Student: The target is a bacterial ethanolamine utilization protein, and the binder is a 73-residue minibinder.

Target sequence: MSKKPQLYKFKDIENRLHTLEPGKSYIKPFVTSKVSNTMCGGLNFLNKVSVPWDLTCDEIIYCMEGTFRLTCDGESYICNPGDVLYIPKDNHIAYECDEKCVIFYAAYPHDWKQKAGITFVPGIDPEDMPQ

Starting design: MTLYRAYLTDRDGRILPKHREPGYEPPVFNADDYDDPDELWSAIAVEAQRMRAEHLAEAGDDDVKVVVVITHQ

The predicted pose of the binder on its target:
Amino acid sequence: MSKKPQLYKFKDIENRLHTLEPGKSYIKPFVTSKVSNTMCGGLNFLNKVSVPWDLTCDEIIYCMEGTFRLTCDGESYICNPGDVLYIPKDNHIAYECDEKCVIFYAAYPHDWKQKAGITFVPGIDPEDMPQ
Amino acid sequence: MTLYRAYLTDRDGRILPKHREPGYEPPVFNADDYDDPDELWSAIAVEAQRMRAEHLAEAGDDDVKVVVVITHQ
């Protein structure tokens, strides 16, 4: 597998702002485990939603369109297009949007799967869930 | 067809009683509805955090995890 630059042009990415229902958040990842062993990144489309999150990685967010809000410890951080927000790990936050917005995100390290408290198991038998 | 179902568990991995009751319908994710595994994973992760947050608000319990059961058809 080559470790070369990967270009993601915005015009080639489906813009979910036209089709995303109110109350929804859609993540389109493009720097994934197929691309990087250390970090992740992608786009997040939000429409009239608040998504609580236990952040286990350091994250940087760039607001591309609309107005994005992050809440943490009762404080609000408002991002308009062009604004950058750094969110340190180990915070209980919410990703929020009163209308529609698009943000770019990058996070490091990408091991949040191991720390998110989510375990994948085969089958439907509870006794087959040792994890 | 591959289906993913999300359940809350205690810290030992045991599915919570309310999610073991007859008639409980977990959130279900059909892998065929997603273009790649990371989009599927992201959708599951969003719902998992919503489930944990809802449980914390209702029961005051933040010591829960999420198990996702995979079924192949």

How does this design sit on the target?

Tutor: All structures here are computed, and every outcome reflects a model's assessment of the interface rather than a measurement. The binder uses two main surfaces. Its first helix lies across target I27, W53, W112 and I118, with binder D38 and E39 forming salt bridges to target K113 and K28, respectively. Its third strand pairs with the target, as binder V66, V68 and I70 make backbone hydrogen bonds along target T119, V121 and G123. We compare each new design with the incumbent, the best one so far.

Student: What happens with E to F at position 39, in the first helix?

Tutor: It is predicted to be damaging. The glutamate hydrogen-bonds to target Y26, pairs with K28 and rests against P29. Phenylalanine can supply neither polar interaction, which may be why the binder can no longer be placed with confidence.

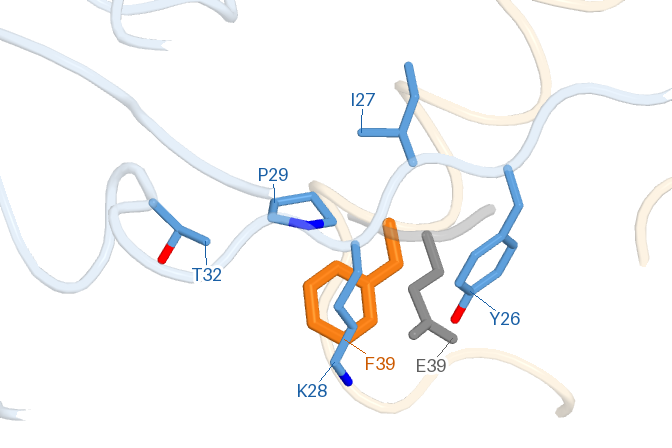
E to F at position 39 near target Y26, K28 and P29, with the old side chain gray, the new one orange and target residues blue. Each close-up shows one of several predicted models, with close polar atoms joined by dashes; the text goes by what most predictions agree on, which may be fewer bonds.

Student: And I to Y at position 44, further along that helix?

Tutor: The modelled interaction gets weaker. Isoleucine only grazes target F120, and the tyrosine design has no reliable binding arrangement to inspect. The ring may be too bulky here, but the contacts cannot confirm that.

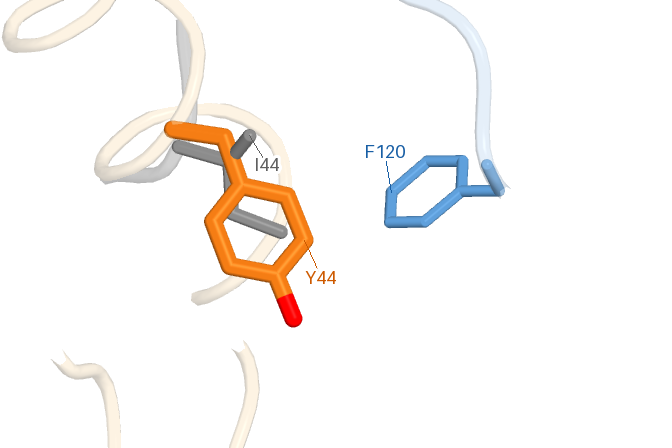
I to Y at position 44, beside target F120.

Student: What about E to M at position 39?

Tutor: That is predicted to be strongly deleterious, and the binder's placement is again uncertain. Methionine is flexible but uncharged. Since both hydrophobic replacements fare poorly, the carboxylate's bonds to target Y26 and K28 probably matter.

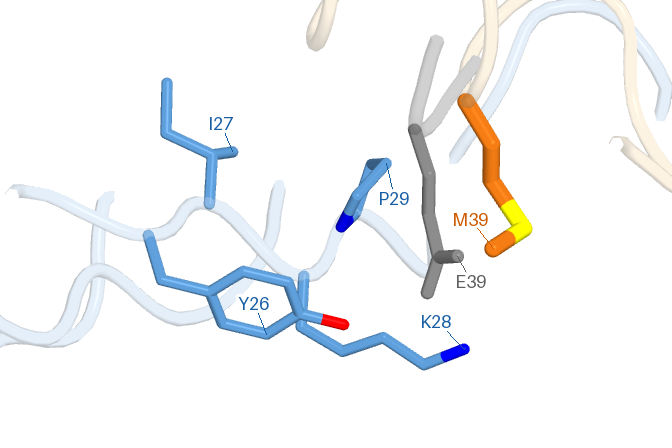
E to M at position 39, with target Y26, K28 and P29.

Student: How does V to F at position 69, in the third strand, fare?

Tutor: This design is predicted to bind more tightly and becomes the incumbent. Valine touches target V121 and G123, while phenylalanine keeps V121 and reaches P126 and M129, nonpolar side chains that plausibly suit a broad ring. Binder Y7 also meets target P126 and binder I70 meets target P122, although binder V67 loses target T119.

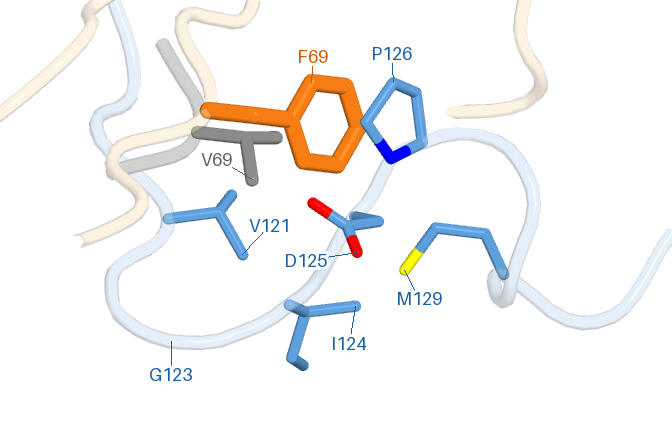
V to F at position 69, among target V121, G123, P126 and M129.

Student: Suppose we combine F to R at position 69 with I to V at position 70.

Tutor: The pair is predicted to bind more weakly, so F69 stays. Arginine gives up the ring's contacts to lie along target G123 and I124, hydrogen-bonding to the I124 backbone and forming a salt bridge with D125. Valine retains the strand pairing and target F120 but loses P122. The new polar bonds apparently do not repay the lost packing, though this design alone cannot separate the substitutions.

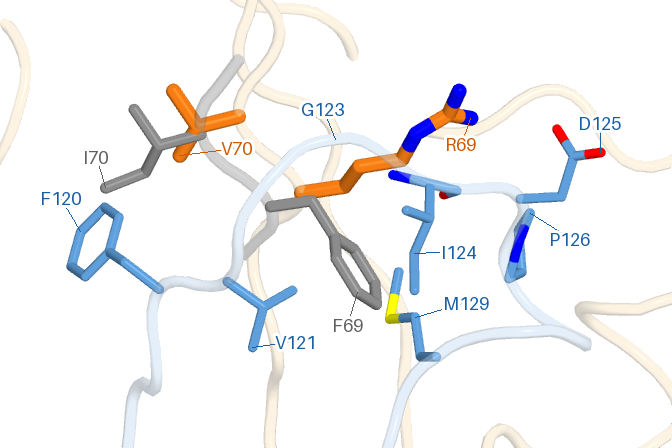
F to R at position 69 and I to V at position 70, near target F120, V121, D125 and P126.

Student: Back in the helix, what does V to Y at position 46 do?

Tutor: The modelled interaction gets much weaker. Valine sits against target S25 and I27, whereas the tyrosine design yields no trustworthy pose. A likely explanation is that the space fits a small branched side chain and cannot hold a phenol ring.

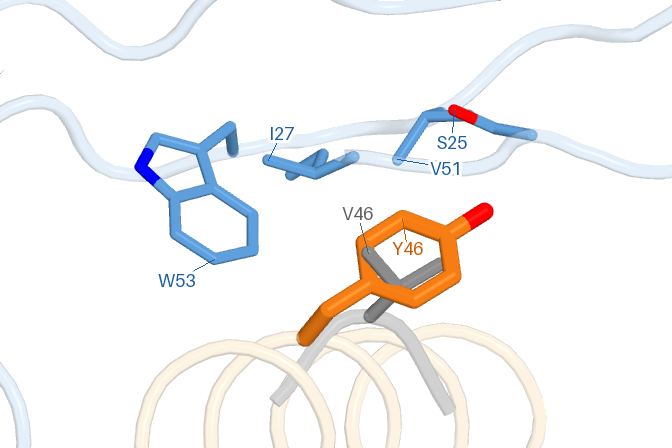
V to Y at position 46, with target S25, I27, V51 and W53.

Student: And W to Q at position 41?

Tutor: It is predicted to be tolerated, with no clear change, and the incumbent keeps W41. Tryptophan covers target W112, K113, I118 and F120, while glutamine merely brushes K113. Binder S42 picks up target W112, which may compensate somewhat. Evidently a residue can look central and still be replaceable.

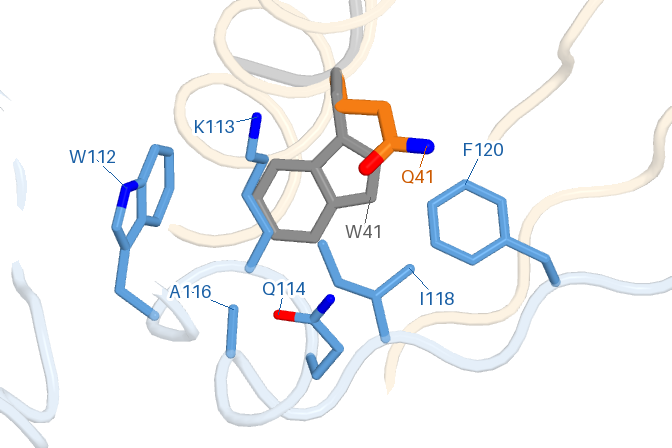
W to Q at position 41, near target W112, K113, I118 and F120.

Student: What about its neighbor, with S to D at position 42?

Tutor: This one is predicted to be deleterious. Aspartate keeps serine's contact with target I27, adds W112 and forms a salt bridge with K113, so the contacts alone do not explain the loss. Perhaps stripping water from a charge beside hydrophobic residues costs more than the bridge returns.

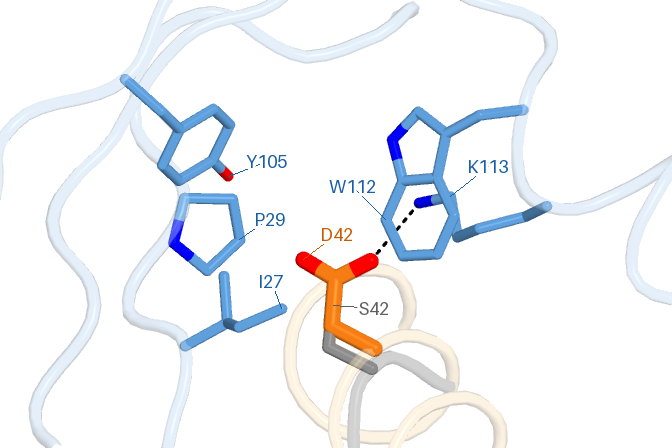
S to D at position 42, beside target I27, W112 and K113.

Student: What comes of T to N at position 71, in the third strand?

Tutor: The substitution is predicted to be neutral and is not kept. Threonine skims target I124 and D125, and asparagine is similarly loose against those two and G123. Neither polar side chain seems to contribute much.

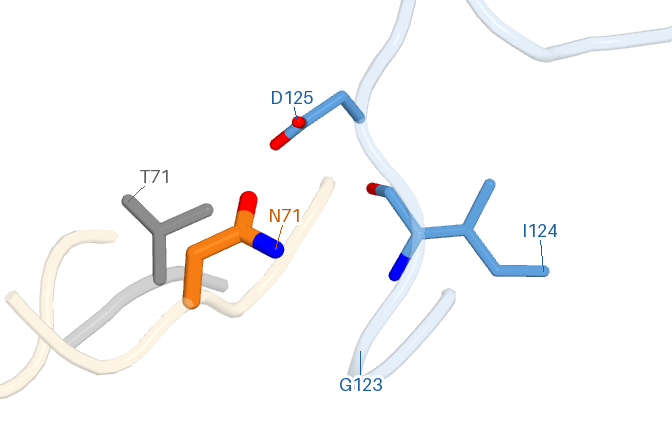
T to N at position 71, near target G123, I124 and D125.

Student: How about I to F at position 44?

Tutor: It is predicted to be damaging. In this incumbent the isoleucine rests on target F120, but phenylalanine only grazes I118. Binder Y34 and D35 gain contacts while D38, E39 and V66 lose some packing. Together with the tyrosine result, this suggests that a ring here disturbs how the helix sits.

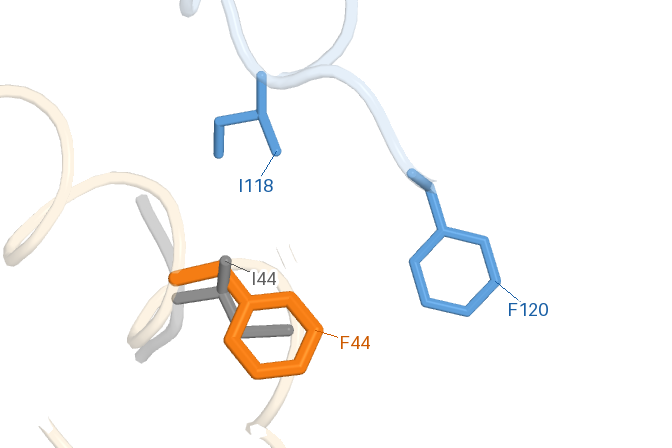
I to F at position 44, with target I118 and F120.

Student: What does I to V at position 70 do by itself?

Tutor: Alone it is predicted to be neutral, and I70 remains. The shorter side chain loses target P122 but preserves the F120 contact and the backbone bonds to V121 and G123. That points to arginine at position 69 as the likely liability in the earlier pair.

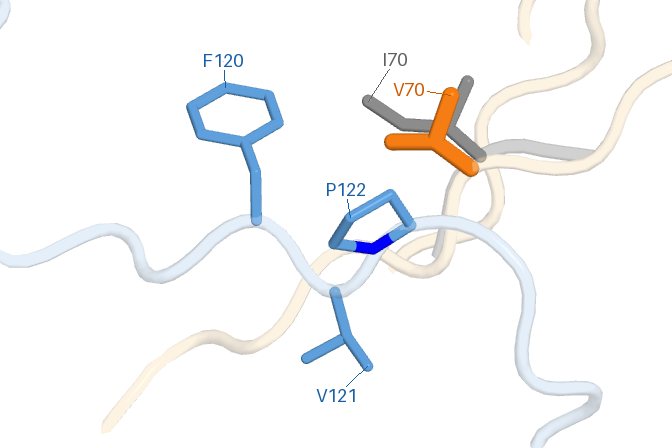
I to V at position 70, beside target F120, V121 and P122.

Student: And A to V at position 45, in the helix?

Tutor: This design is predicted to bind far more tightly and takes over as the incumbent. Alanine hardly reaches target W53, W112 and I118. Valine presses against all of them, plus K113 and A116, so its extra methyl groups appear to fill a largely hydrophobic hollow. Binder E39 also gains a salt bridge to target R16.

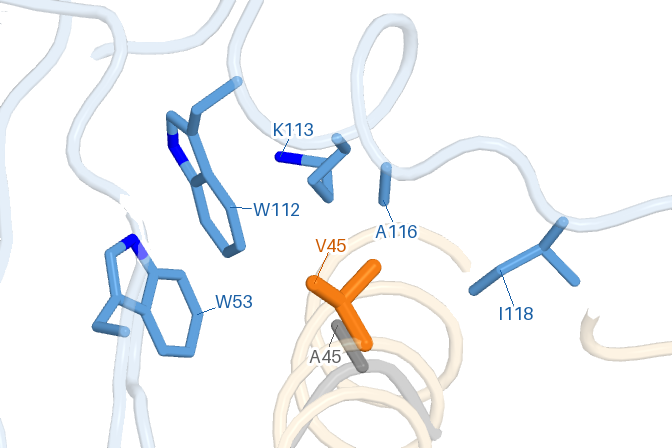
A to V at position 45, among target W53, W112, K113, A116 and I118.

Student: What happens with D to P at position 36, in the loop before the helix?

Tutor: It is predicted to be severely damaging. Aspartate has no consistent target contact and proline only brushes target K28, so direct contacts offer little explanation. Proline restricts the backbone and might distort the approach to the helix carrying binder D38 and E39.

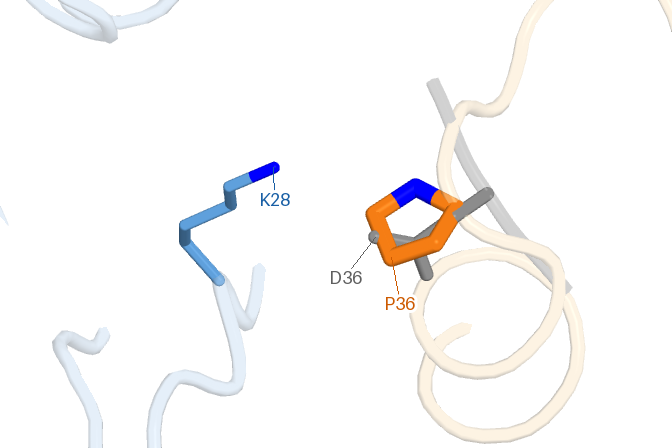
D to P at position 36, near target K28.

Student: How does Q to H at position 49 compare?

Tutor: The modelled interaction gets stronger, and histidine joins the incumbent. From this helix position, glutamine lies against target W53, while histidine meets both W53 and D54. Its compact, flat ring may fit that surface better. Elsewhere, binder R50 gains target V51, though binder V45 loses target I118.

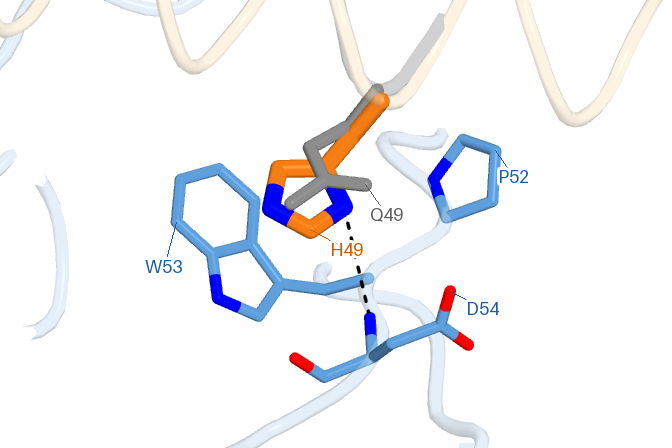
Q to H at position 49, with target P52, W53 and D54.

Student: What about R to H at position 20, in a loop?

Tutor: That is predicted to be neutral, so R20 stays. A hydrogen bond to target Q131 gives way to packing against the same residue. Q131 ends the target chain, where the kind of contact may matter little.

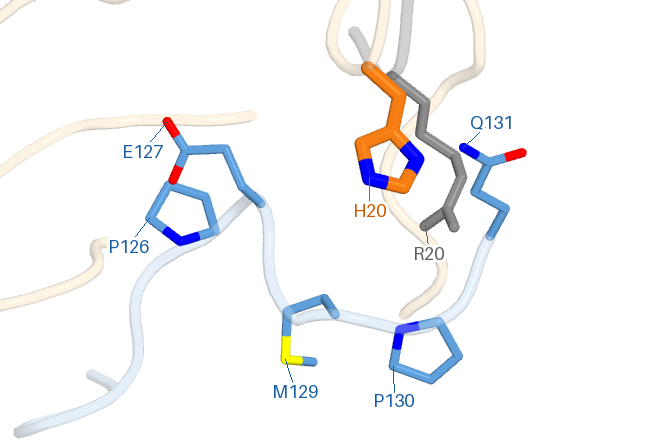
R to H at position 20, near target M129, P130 and Q131.

Student: And H to R at position 49?

Tutor: The design is predicted to bind much more weakly. Arginine keeps target W53 and exchanges packing on D54 for a salt bridge. Meanwhile, binder Y34 loses target Y26, and binder E39 loses its bridge to target R16. Accommodating the longer side chain may shift the helix at the expense of distant contacts.

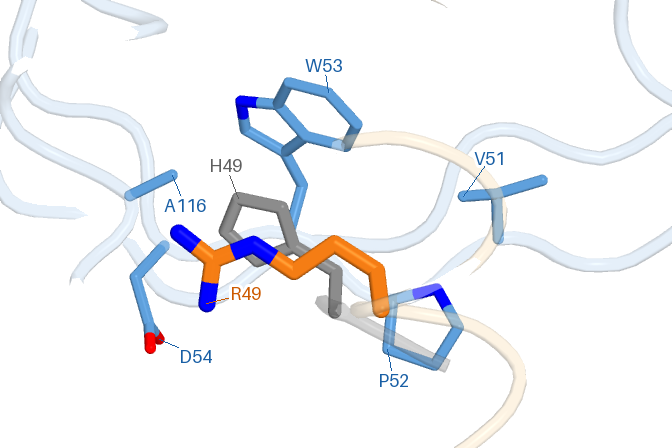
H to R at position 49, beside target P52, W53 and D54.

Student: Suppose we make P to D at position 37 and R to M at position 50, both in the helix.

Tutor: Together they are predicted to be beneficial, and both enter the incumbent. Proline has no regular target partner, while aspartate lightly touches the oppositely charged target K34. Methionine drops arginine's hydrogen bond to the target G23 backbone but stays against V51, a reasonable nonpolar match. Binder D38 gains a hydrogen bond to target T32, and binder V45 regains target I118. Neither substitution appears alone, so the credit cannot be divided.

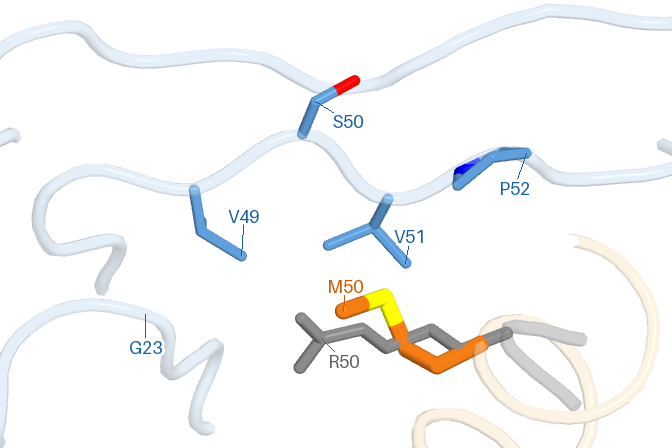
R to M at position 50, near target G23, V51 and P52.

Student: What about H to V at position 49 with V to Q at position 66?

Tutor: The combination is predicted to be deleterious. In this incumbent, histidine touches target P52 and W53 and hydrogen-bonds to the D54 backbone, while valine keeps only W53. In the strand, glutamine preserves the backbone bond to target T119 but loses the hydrophobic contact with I118. Either loss, or both, could be responsible.

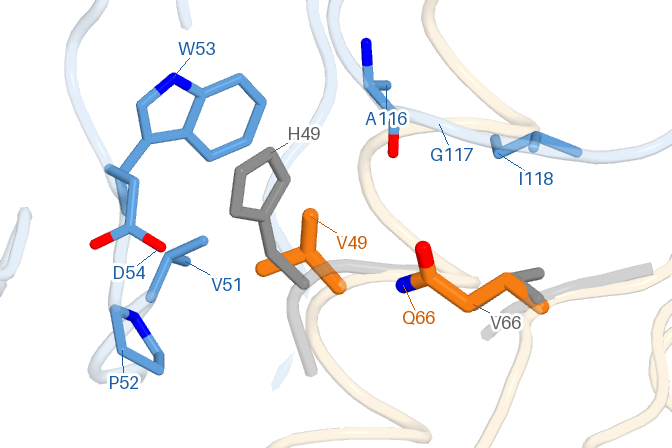
H to V at position 49 and V to Q at position 66, with target P52, W53, D54 and I118.

Student: How does R to K at position 5, in the first strand, fare?

Tutor: It is predicted to be tolerated, without enough change to displace the incumbent. Arginine pairs with target D125 and touches P126, whereas lysine leaves P126 and pairs with both D125 and E127. Either positive residue seems to suit this acidic loop.

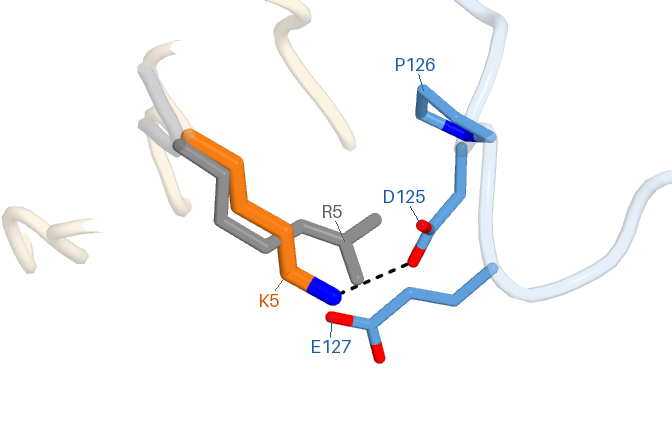
R to K at position 5, beside target D125, P126 and E127.

Student: Which design comes out best overall?

Tutor: It carries V to F at position 69, A to V at position 45, Q to H at position 49, P to D at position 37 and R to M at position 50. It is predicted to bind far more tightly than the starting design, and its interface is modelled with confidence.

Final design: MTLYRAYLTDRDGRILPKHREPGYEPPVFNADDYDDDDELWSAIVVEAHMMRAEHLAEAGDDDVKVVVFITHQ

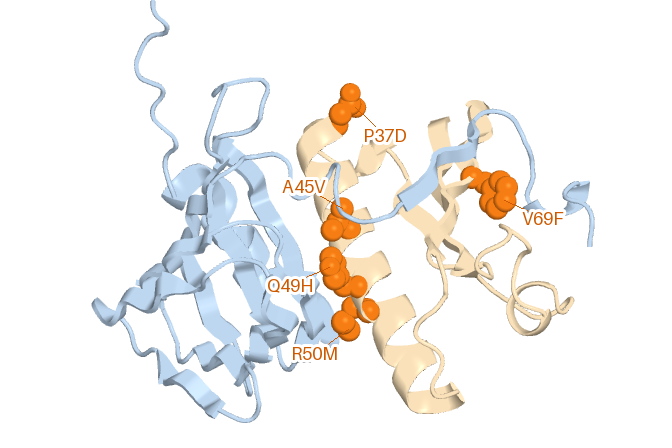
The whole final complex, with the target pale blue, the binder pale orange and side chains that differ from the start as orange spheres.

Student: So what does this target want from a binder?

Tutor: The predictions favor hydrophobic side chains sized to their sites. On the binder's helix, that means valine at 45 against target W53, W112 and I118, with valine at 46 and isoleucine at 44. Histidine is the preferred residue among those tried at 49, beside target W53 and D54. In the strand, they favor backbone pairing through binder positions 66, 68 and 70, with phenylalanine at 69 reaching target P126 and M129.

They also favor an acidic start to the helix, particularly glutamate at 39 facing target R16, Y26 and K28. Binder D37 and M50 are supported only as a pair, while positions 5, 20, 41, 70 and 71 each accept the replacement tried. The predictions argue against aromatic rings at 44 or 46, hydrophobic residues at 39 and proline at 36. They also disfavor aspartate at 42 and arginine at 49 or, probably, 69, even though each makes a new salt bridge.